Our target is an ArsR family transcriptional regulator from Comamonadaceae: MTEEEIRAHDLIAYDLHDAGWADVSFRAASERLGFAVSYLHDSLGDLARMGLTLQKGAEHAEAVFMDEPGEVILLVSGAWDVLQYELRQYRDWASWGMVGVHDHEVVARGEISRTELVRNIHAILQRIHDEVGPKRYREMWVEHDFPLQDYERLSIALYKRAMT

We began with this helical minibinder of 89 residues: DEEEVEEIEELVEEVIEEIDELRGEFFNGKLSPEEQDDVIREIRKIHRDEARRLTRRATNEEDKEIVRKLFSYFRELEAELLEFRKENR

Predicted starting complex, target first:
């Protein structure tokens, strides 16, 4: 399977742009849902933490993606390999109190294997790390550093798993 | 005593005035690529700082709506800045 075909099947695709912008898209039934993402929130940091904690067996994780305005939250839950995910869309920044936390639409939900989601997140981080690098990432994202520590921890954990 | 409360509308007007000055400098067409990037970063930083400040102060729906209009302004401005930069490189 090509890199393009793999990204088309992944739950999450994340494309870093310039001047504090990115595009994120999510698998939803028979289509992908795309959203603009601004540097207002450390979305890649949230993804790195999600990947690392899920790899360690966390039963819940979330990642926030802010537009200007607007907010999308990916929620993931499950005790075993098969996780349930839900994508919530807010018309404004719920995390900053601009709308109520229940004032959202669920725009996607489904299942994904824990292993598959962790691989998906790691591949996003690895591509940005290898193609952009932490120094250039900070310049492009303005306010937040590349999540190097969590990325390195996740990479080590995945390497160890592959050797057992 | 001196207890003054600036209305959200006044704070927003001050932000727009500051941004309009930077906007004028940017679109004048005399900035190097590096200087263009510096202005974009400055505008983004002002936007981020004001977003945090104003959302904390906007506690009723009328004030929140004023704040939403400011961020729609920023969204449009940022698109214009990035399109201009792309066209002039």
């Amino acid at each position: 399977m090509t890199e393009e075909e793999i990204r088309a099947h992944d739950l999450i695709a994340y494309d870093l742009h310039d001047a504090g912008w990115a595009d994120v898209s999510f698998r939803a039934a028979s289509e992908r849902l795309g959203f603009a993402v601004s540097y207002l929130h450390d979305s890649l940091g949230d993804l790195a933490r999600m990947g690392l904690t899920l790899q360690k067996g966390a039963e819940h994780a979330e990642a926030v993606f802010m537009d200007e305005p607007g907010e999308v939250i990916l929620l993931v839950s499950g005790a075993w390999d098969v996780l349930q995910y839900e994508l919530r869309q807010y018309r404004d920044w719920a995390s900053w109190g601009m709308v109520g936390v229940h004032d959202h639409e669920v725009v996607a939900r489904g299942e994904i294997s824990r292993t598959e989601l962790v691989r998906n997140i790691h591949a996003i981080l690895q591509r940005i790390h290898d193609e952009v690098g932490p120094k250039r990432y900070r310049e492009m994202w303005v306010e937040h550093d590349f999540p190097l520590q969590d990325y390195e921890r996740l990479s080590i954990a995945l390497y160890k798993r592959a050797m057992t | 005593d001196e207890e003054e409360v600036e209305e959200i509308e006044e704070l927003v007007e001050e932000v727009i005035e500051e941004i309009d000055e930077l906007r004028g400098e940017f679109f004048n067409g005399k900035l190097s690529p590096e200087e263009q990037d510096d202005v974009i970063r400055e505008i983004r930083k002002i936007h981020r700082d004001e977003a945090r400040r104003l959302t904390r102060r906007a506690t009723n729906e009328e004030d929140k709506e004023i704040v939403r209009k400011l961020f729609s302004y920023f969204r449009e401005l940022e698109a214009e800045l990035l399109e201009f930069r792309k066209e002039n490189r």

The site lay mostly on the target's loops. It offered aromatic and hydrophobic side chains, including Tyr39, Leu40, Trp93, Trp96, Met98 and Val142, alongside the acidic Glu68, Asp92 and Glu143. Keep in mind that every structure and binding effect here was predicted by a model, and none was measured.

We started with K64R and F71L, both in the binder's third helix, and the modelled interaction got weaker. Neither this variant nor the starting design could be placed reliably on the target, so we had no contacts to explain the difference. The starting design remained the parent sequence, meaning the best design so far, on which each new trial was built.

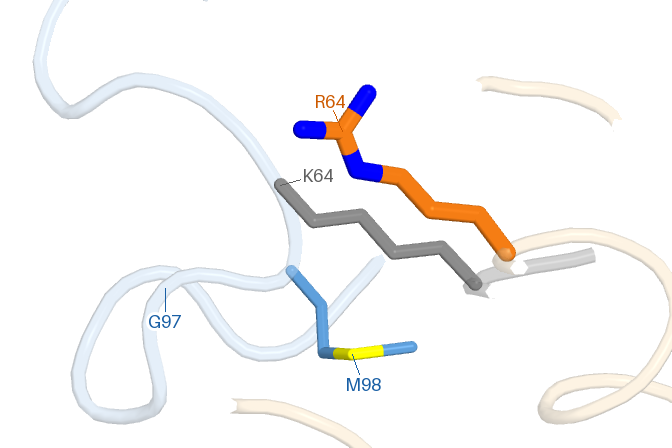
The binder's K64R mutation near target Gly97 and Met98, with the old side chain in gray, the new one in orange and target residues in blue. Each close-up shows one of several predicted models, with close polar atoms joined by dashes; the text counts only contacts that most of the models share.

The second trial paired I43V with K45V in the second helix, and the predicted interaction got stronger. We now had a credible complex, although binder Val43 made no lasting contact with the target and Val45 only grazed the target's Tyr39. Those contacts did little to explain the gain, and neither mutation could be credited alone. Both entered the parent sequence.

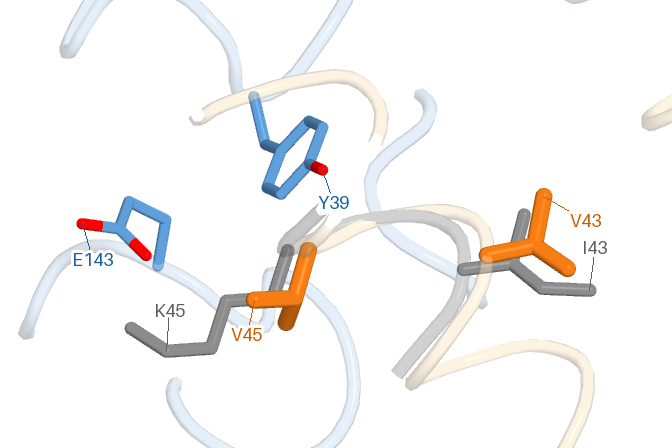
K45V and I43V, shown with target Tyr39 and Glu143.

Next came R68W with R85N, which left the modelled interaction far weaker. Binder Arg68 had formed a salt bridge with target Asp92 and a hydrogen bond to the backbone of Met98, despite lying near the target's positive Arg91. Binder Arg85 had paired with target Asp18. With both arginines gone, the binder had no dependable placement. Losing two charge pairs was a plausible cause, and we kept the parent sequence.

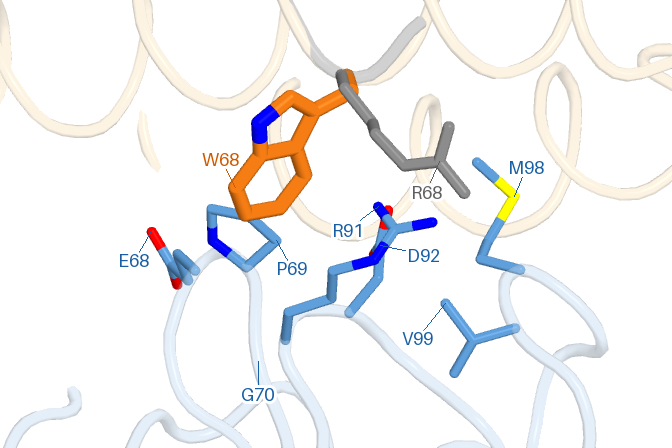
R68W laid onto the parent's pose, near target Arg91, Asp92 and Met98.

The fourth trial took K64R alone, and the computed interaction weakened sharply. Binder Lys64 had donated a hydrogen bond to the backbone of target Gly97 and rested against Met98, whereas the variant gave no trustworthy complex. Arginine kept the positive charge, so I would infer that shape mattered here, with the broad guanidinium group fitting poorly where lysine's compact amine had sat. Lys64 stayed.

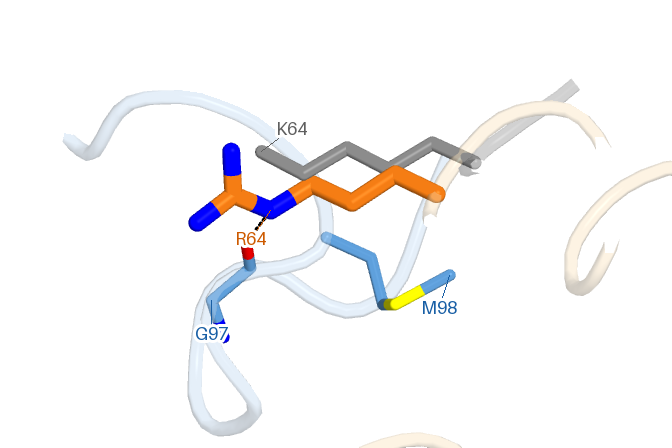
K64R beside target Gly97 and Met98.

With R52K and R68Q together, the modelled interaction became much weaker. Binder Arg52 had only brushed target Trp96, while Arg68 had engaged both Asp92 and Met98 on the target. Glutamine can form hydrogen bonds but no salt bridge, which made position 68 the likelier suspect, though the pairing prevented a firm assignment. The variant had no clear binding position and was dropped.

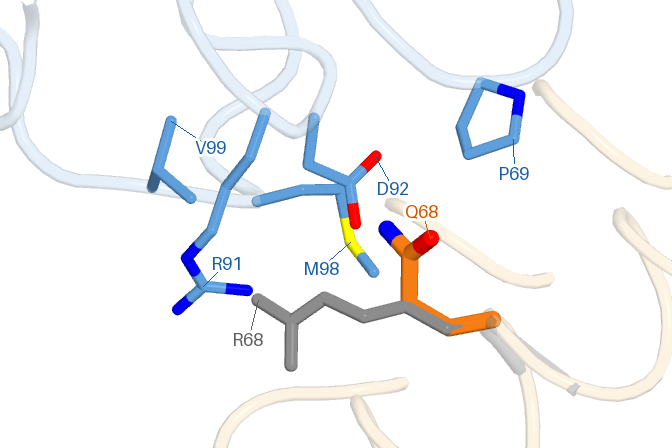
R68Q overlaid on the parent's pose, with target Pro69, Arg91, Asp92, Met98 and Val99.

Then we had R75S, and the predicted interaction got weaker. From the third helix, binder Arg75 had lain against target Trp21 and Glu68 and formed a salt bridge with Asp67. Serine, short and neutral, probably could not serve that acidic stretch, and the binder's placement became uncertain. The parent sequence stood.

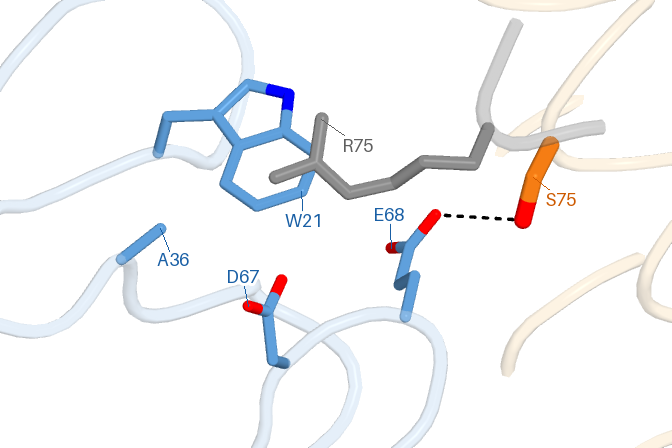
R75S with target Trp21, Ala36, Asp67 and Glu68.

The seventh trial combined H47K and R56F in the second helix, and the modelled interaction got far stronger. Binder His47 had simply rested against target Leu40 and Glu68. Lys47 lay along Tyr39 and Leu40 and made a salt bridge with Glu68, a natural arrangement for a hydrocarbon stem with a charged tip. Position 56 had no persistent target contact before or after.

The binder also shifted. Its Arg44 gave up contacts with target Gly20, Trp21 and Tyr39 for new ones with Ala19 and Val142, and its Arg75 gained a hydrogen bond to the backbone of target Glu68. The new salt bridge was an attractive explanation, but we could not separate it from R56F or from the shift. Both mutations were carried forward.

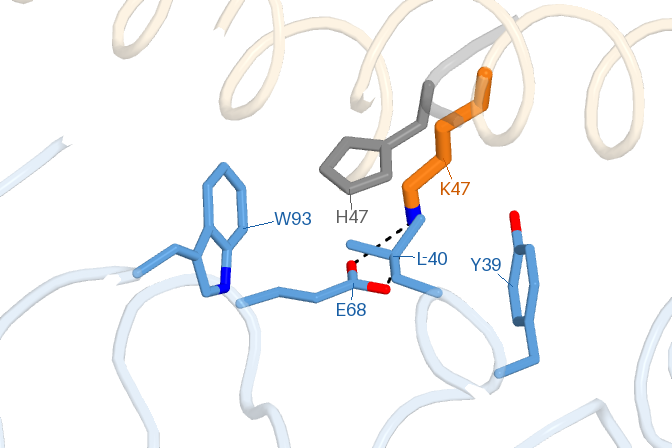
H47K among target Tyr39, Leu40, Glu68 and Trp93.

After that, V45K left the predicted interaction essentially unchanged. Binder Val45 had been just within reach of target Val142 and Glu143. The restored lysine settled against Glu143 without a salt bridge, and binder Arg52 gained contact with target Trp96. Those additions brought no clear benefit, so Val45 stayed, although valine was apparently not essential in this background.

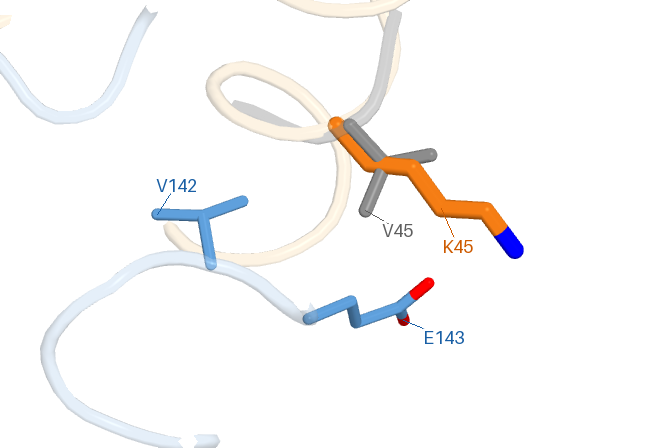
V45K next to target Val142 and Glu143.

In the ninth trial, K47H and R68K made the modelled interaction a great deal weaker. Binder Lys47 and Arg68 had held salt bridges to target Glu68 and Asp92 respectively, and the variant could no longer be positioned with confidence. Histidine is mostly uncharged at neutral pH, and lysine may have been unable to reach both Asp92 and the Met98 backbone as arginine had. Either change could have been responsible, and neither was kept.

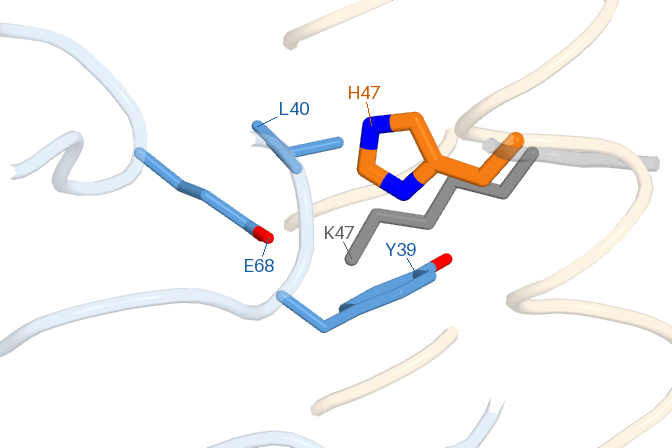
K47H with target Tyr39, Leu40 and Glu68.

The pair V45N and L82N gave a weaker computed interaction. Both positions were marginal before and after, with binder residue 45 skimming target Val142 and Glu143, and residue 82 skimming Ala19. Elsewhere, binder Arg48 lost its packing against target Tyr39, and Arg68 lost its packing against Met98, while Arg75 gained a salt bridge to Asp67. Perhaps the indirect losses outweighed that gain, or asparagine, a poor helix former, unsettled the helices. We stayed with the parent sequence.

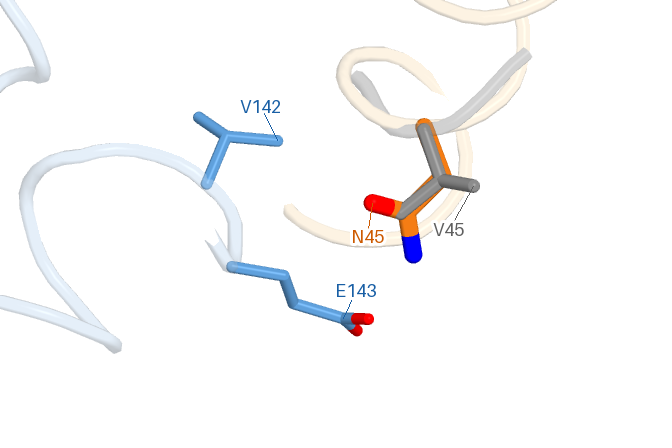
V45N near target Val142 and Glu143.

When R68N was combined with E78A, the modelled interaction got far weaker. Asparagine lacked the length and charge that binder Arg68 had brought to target Asp92 and Met98. Alanine could not reproduce the hydrogen bond from binder Glu78 to target Tyr39. Glu78 had also sat close to the target's negative Glu68, but any relief from that repulsion was evidently insufficient. No reliable complex emerged, and both mutations were discarded.

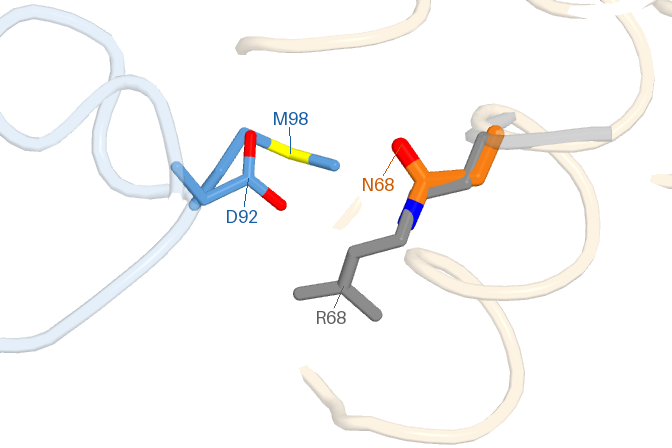
R68N placed on the parent's pose, beside target Asp92 and Met98.

The twelfth trial was T55W, and it weakened the predicted interaction greatly. Binder Thr55 had nestled against target Trp93, Trp96 and Met98. With tryptophan there, the binder adopted a different pose, and the new ring met target Val142 instead. You might expect an aromatic patch to welcome another aromatic, but there was probably no room for one. Threonine remained in the parent sequence.

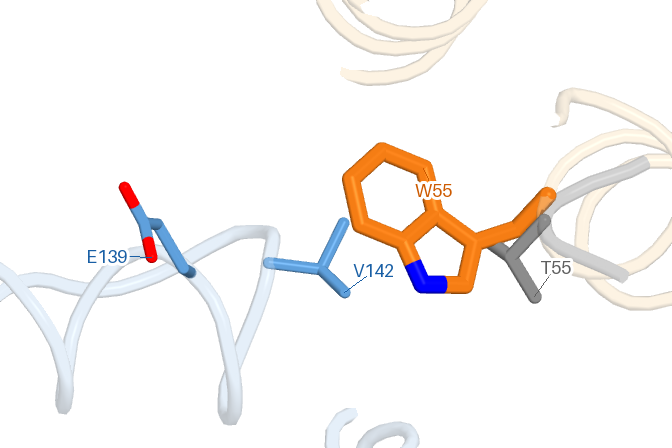
T55W with target Glu139 and Val142, the old binder laid onto the new pose.

K47Y with E78R also produced a much weaker modelled interaction. Tyrosine could not replace the salt bridge from binder Lys47 to target Glu68. Both original residues had also leaned on target Tyr39, with Glu78 hydrogen bonding to it. An arginine near Glu68 might sound helpful, but the variant had no well-defined pose in which to check that or to apportion the loss. It was set aside.

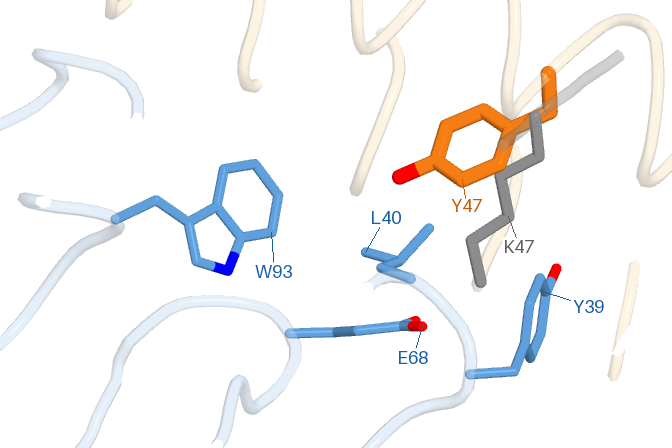
K47Y superimposed on the parent's pose, with target Tyr39, Leu40, Glu68 and Trp93.

With A51L, in the second helix, the computed interaction got stronger. Curiously, binder Ala51 had touched target Trp96, while the leucine held no consistent target contact. The gains lay elsewhere: binder Lys47 hydrogen bonded to target Tyr39, Arg52 met Trp96, and Phe71 met Leu40, although Thr55 lost Trp93. The benefit may therefore have been indirect, through a small adjustment in how the helices sat. Leu51 joined the parent sequence.

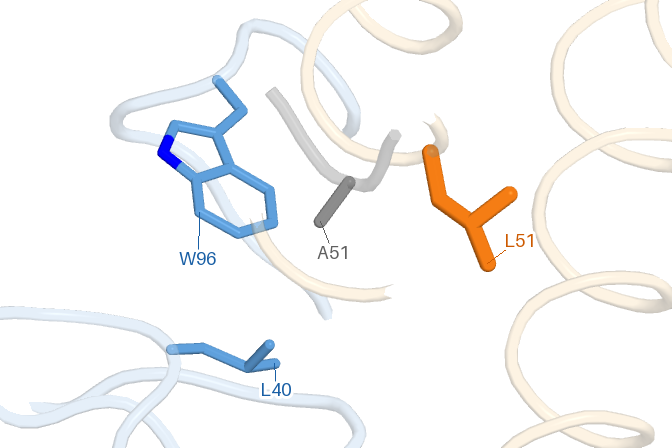
A51L shown with target Leu40 and Trp96.

Then came T55A, and the modelled interaction strengthened. Alanine kept threonine's contacts with target Trp96 and Met98. Binder Leu51 now reached Trp96, Val45 lay against Glu143, and Arg48 against His144. In exchange, binder Lys47 and Phe71 lost target Leu40, and Phe71 also lost Trp96. Taken with the tryptophan result, this suggested that a small, helix-friendly residue at position 55 let its neighbours settle onto the target. Ala55 was kept.

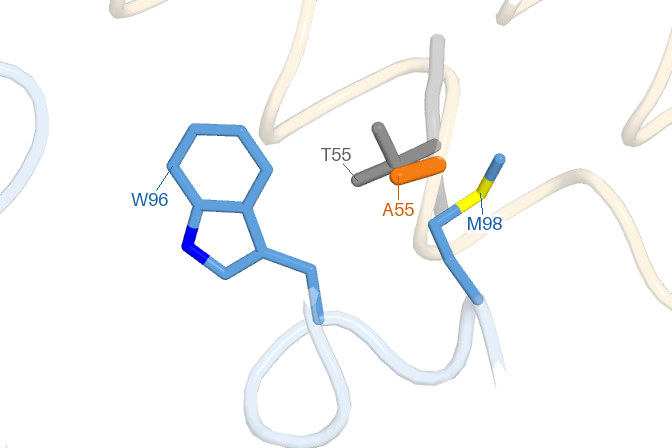
T55A against target Trp96 and Met98.

That gave us the best design overall, carrying I43V, K45V, H47K, A51L, T55A and R56F. Its interface was confidently predicted, and its modelled interaction was far stronger than that of the starting design.

Its sequence was: DEEEVEEIEELVEEVIEEIDELRGEFFNGKLSPEEQDDVIREVRVIKRDELRRLAFRATNEEDKEIVRKLFSYFRELEAELLEFRKENR

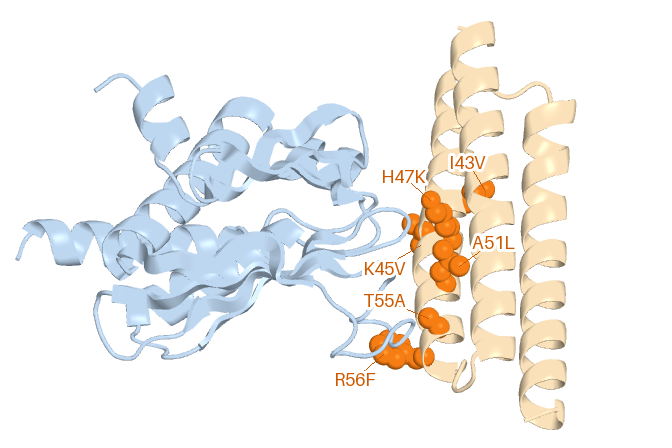
The whole final complex, with the target in pale blue, the binder in pale orange and the side chains that differ from the start as orange spheres.

So what did this target want? The predictions favored two helices presenting long, positive side chains to its acids and exposed backbone. Binder Lys47 paired with target Glu68 and hydrogen bonded to Tyr39, Arg68 joined Asp92 to the Met98 backbone, and Lys64 reached the Gly97 backbone. Binder Arg41, Arg44 and Arg48 added polar contacts to target Glu143, Ala19 and Val142, though they were never varied, and Glu78 hydrogen bonded to Tyr39. Around target Trp93, Trp96 and Met98, the predictions favored a nonpolar binder surface, with leucine at 51 and a small alanine at 55, accompanied by Phe56, Val67 and Phe71. Position 45 accepted valine or lysine.

The predictions argued against tryptophan at 55, arginine at 64 and serine at 75, each of which was tested alone. They also disfavored every variant that replaced Lys47, Arg68 or Glu78, and the one with asparagines at 45 and 82, though all of those changed two residues at once.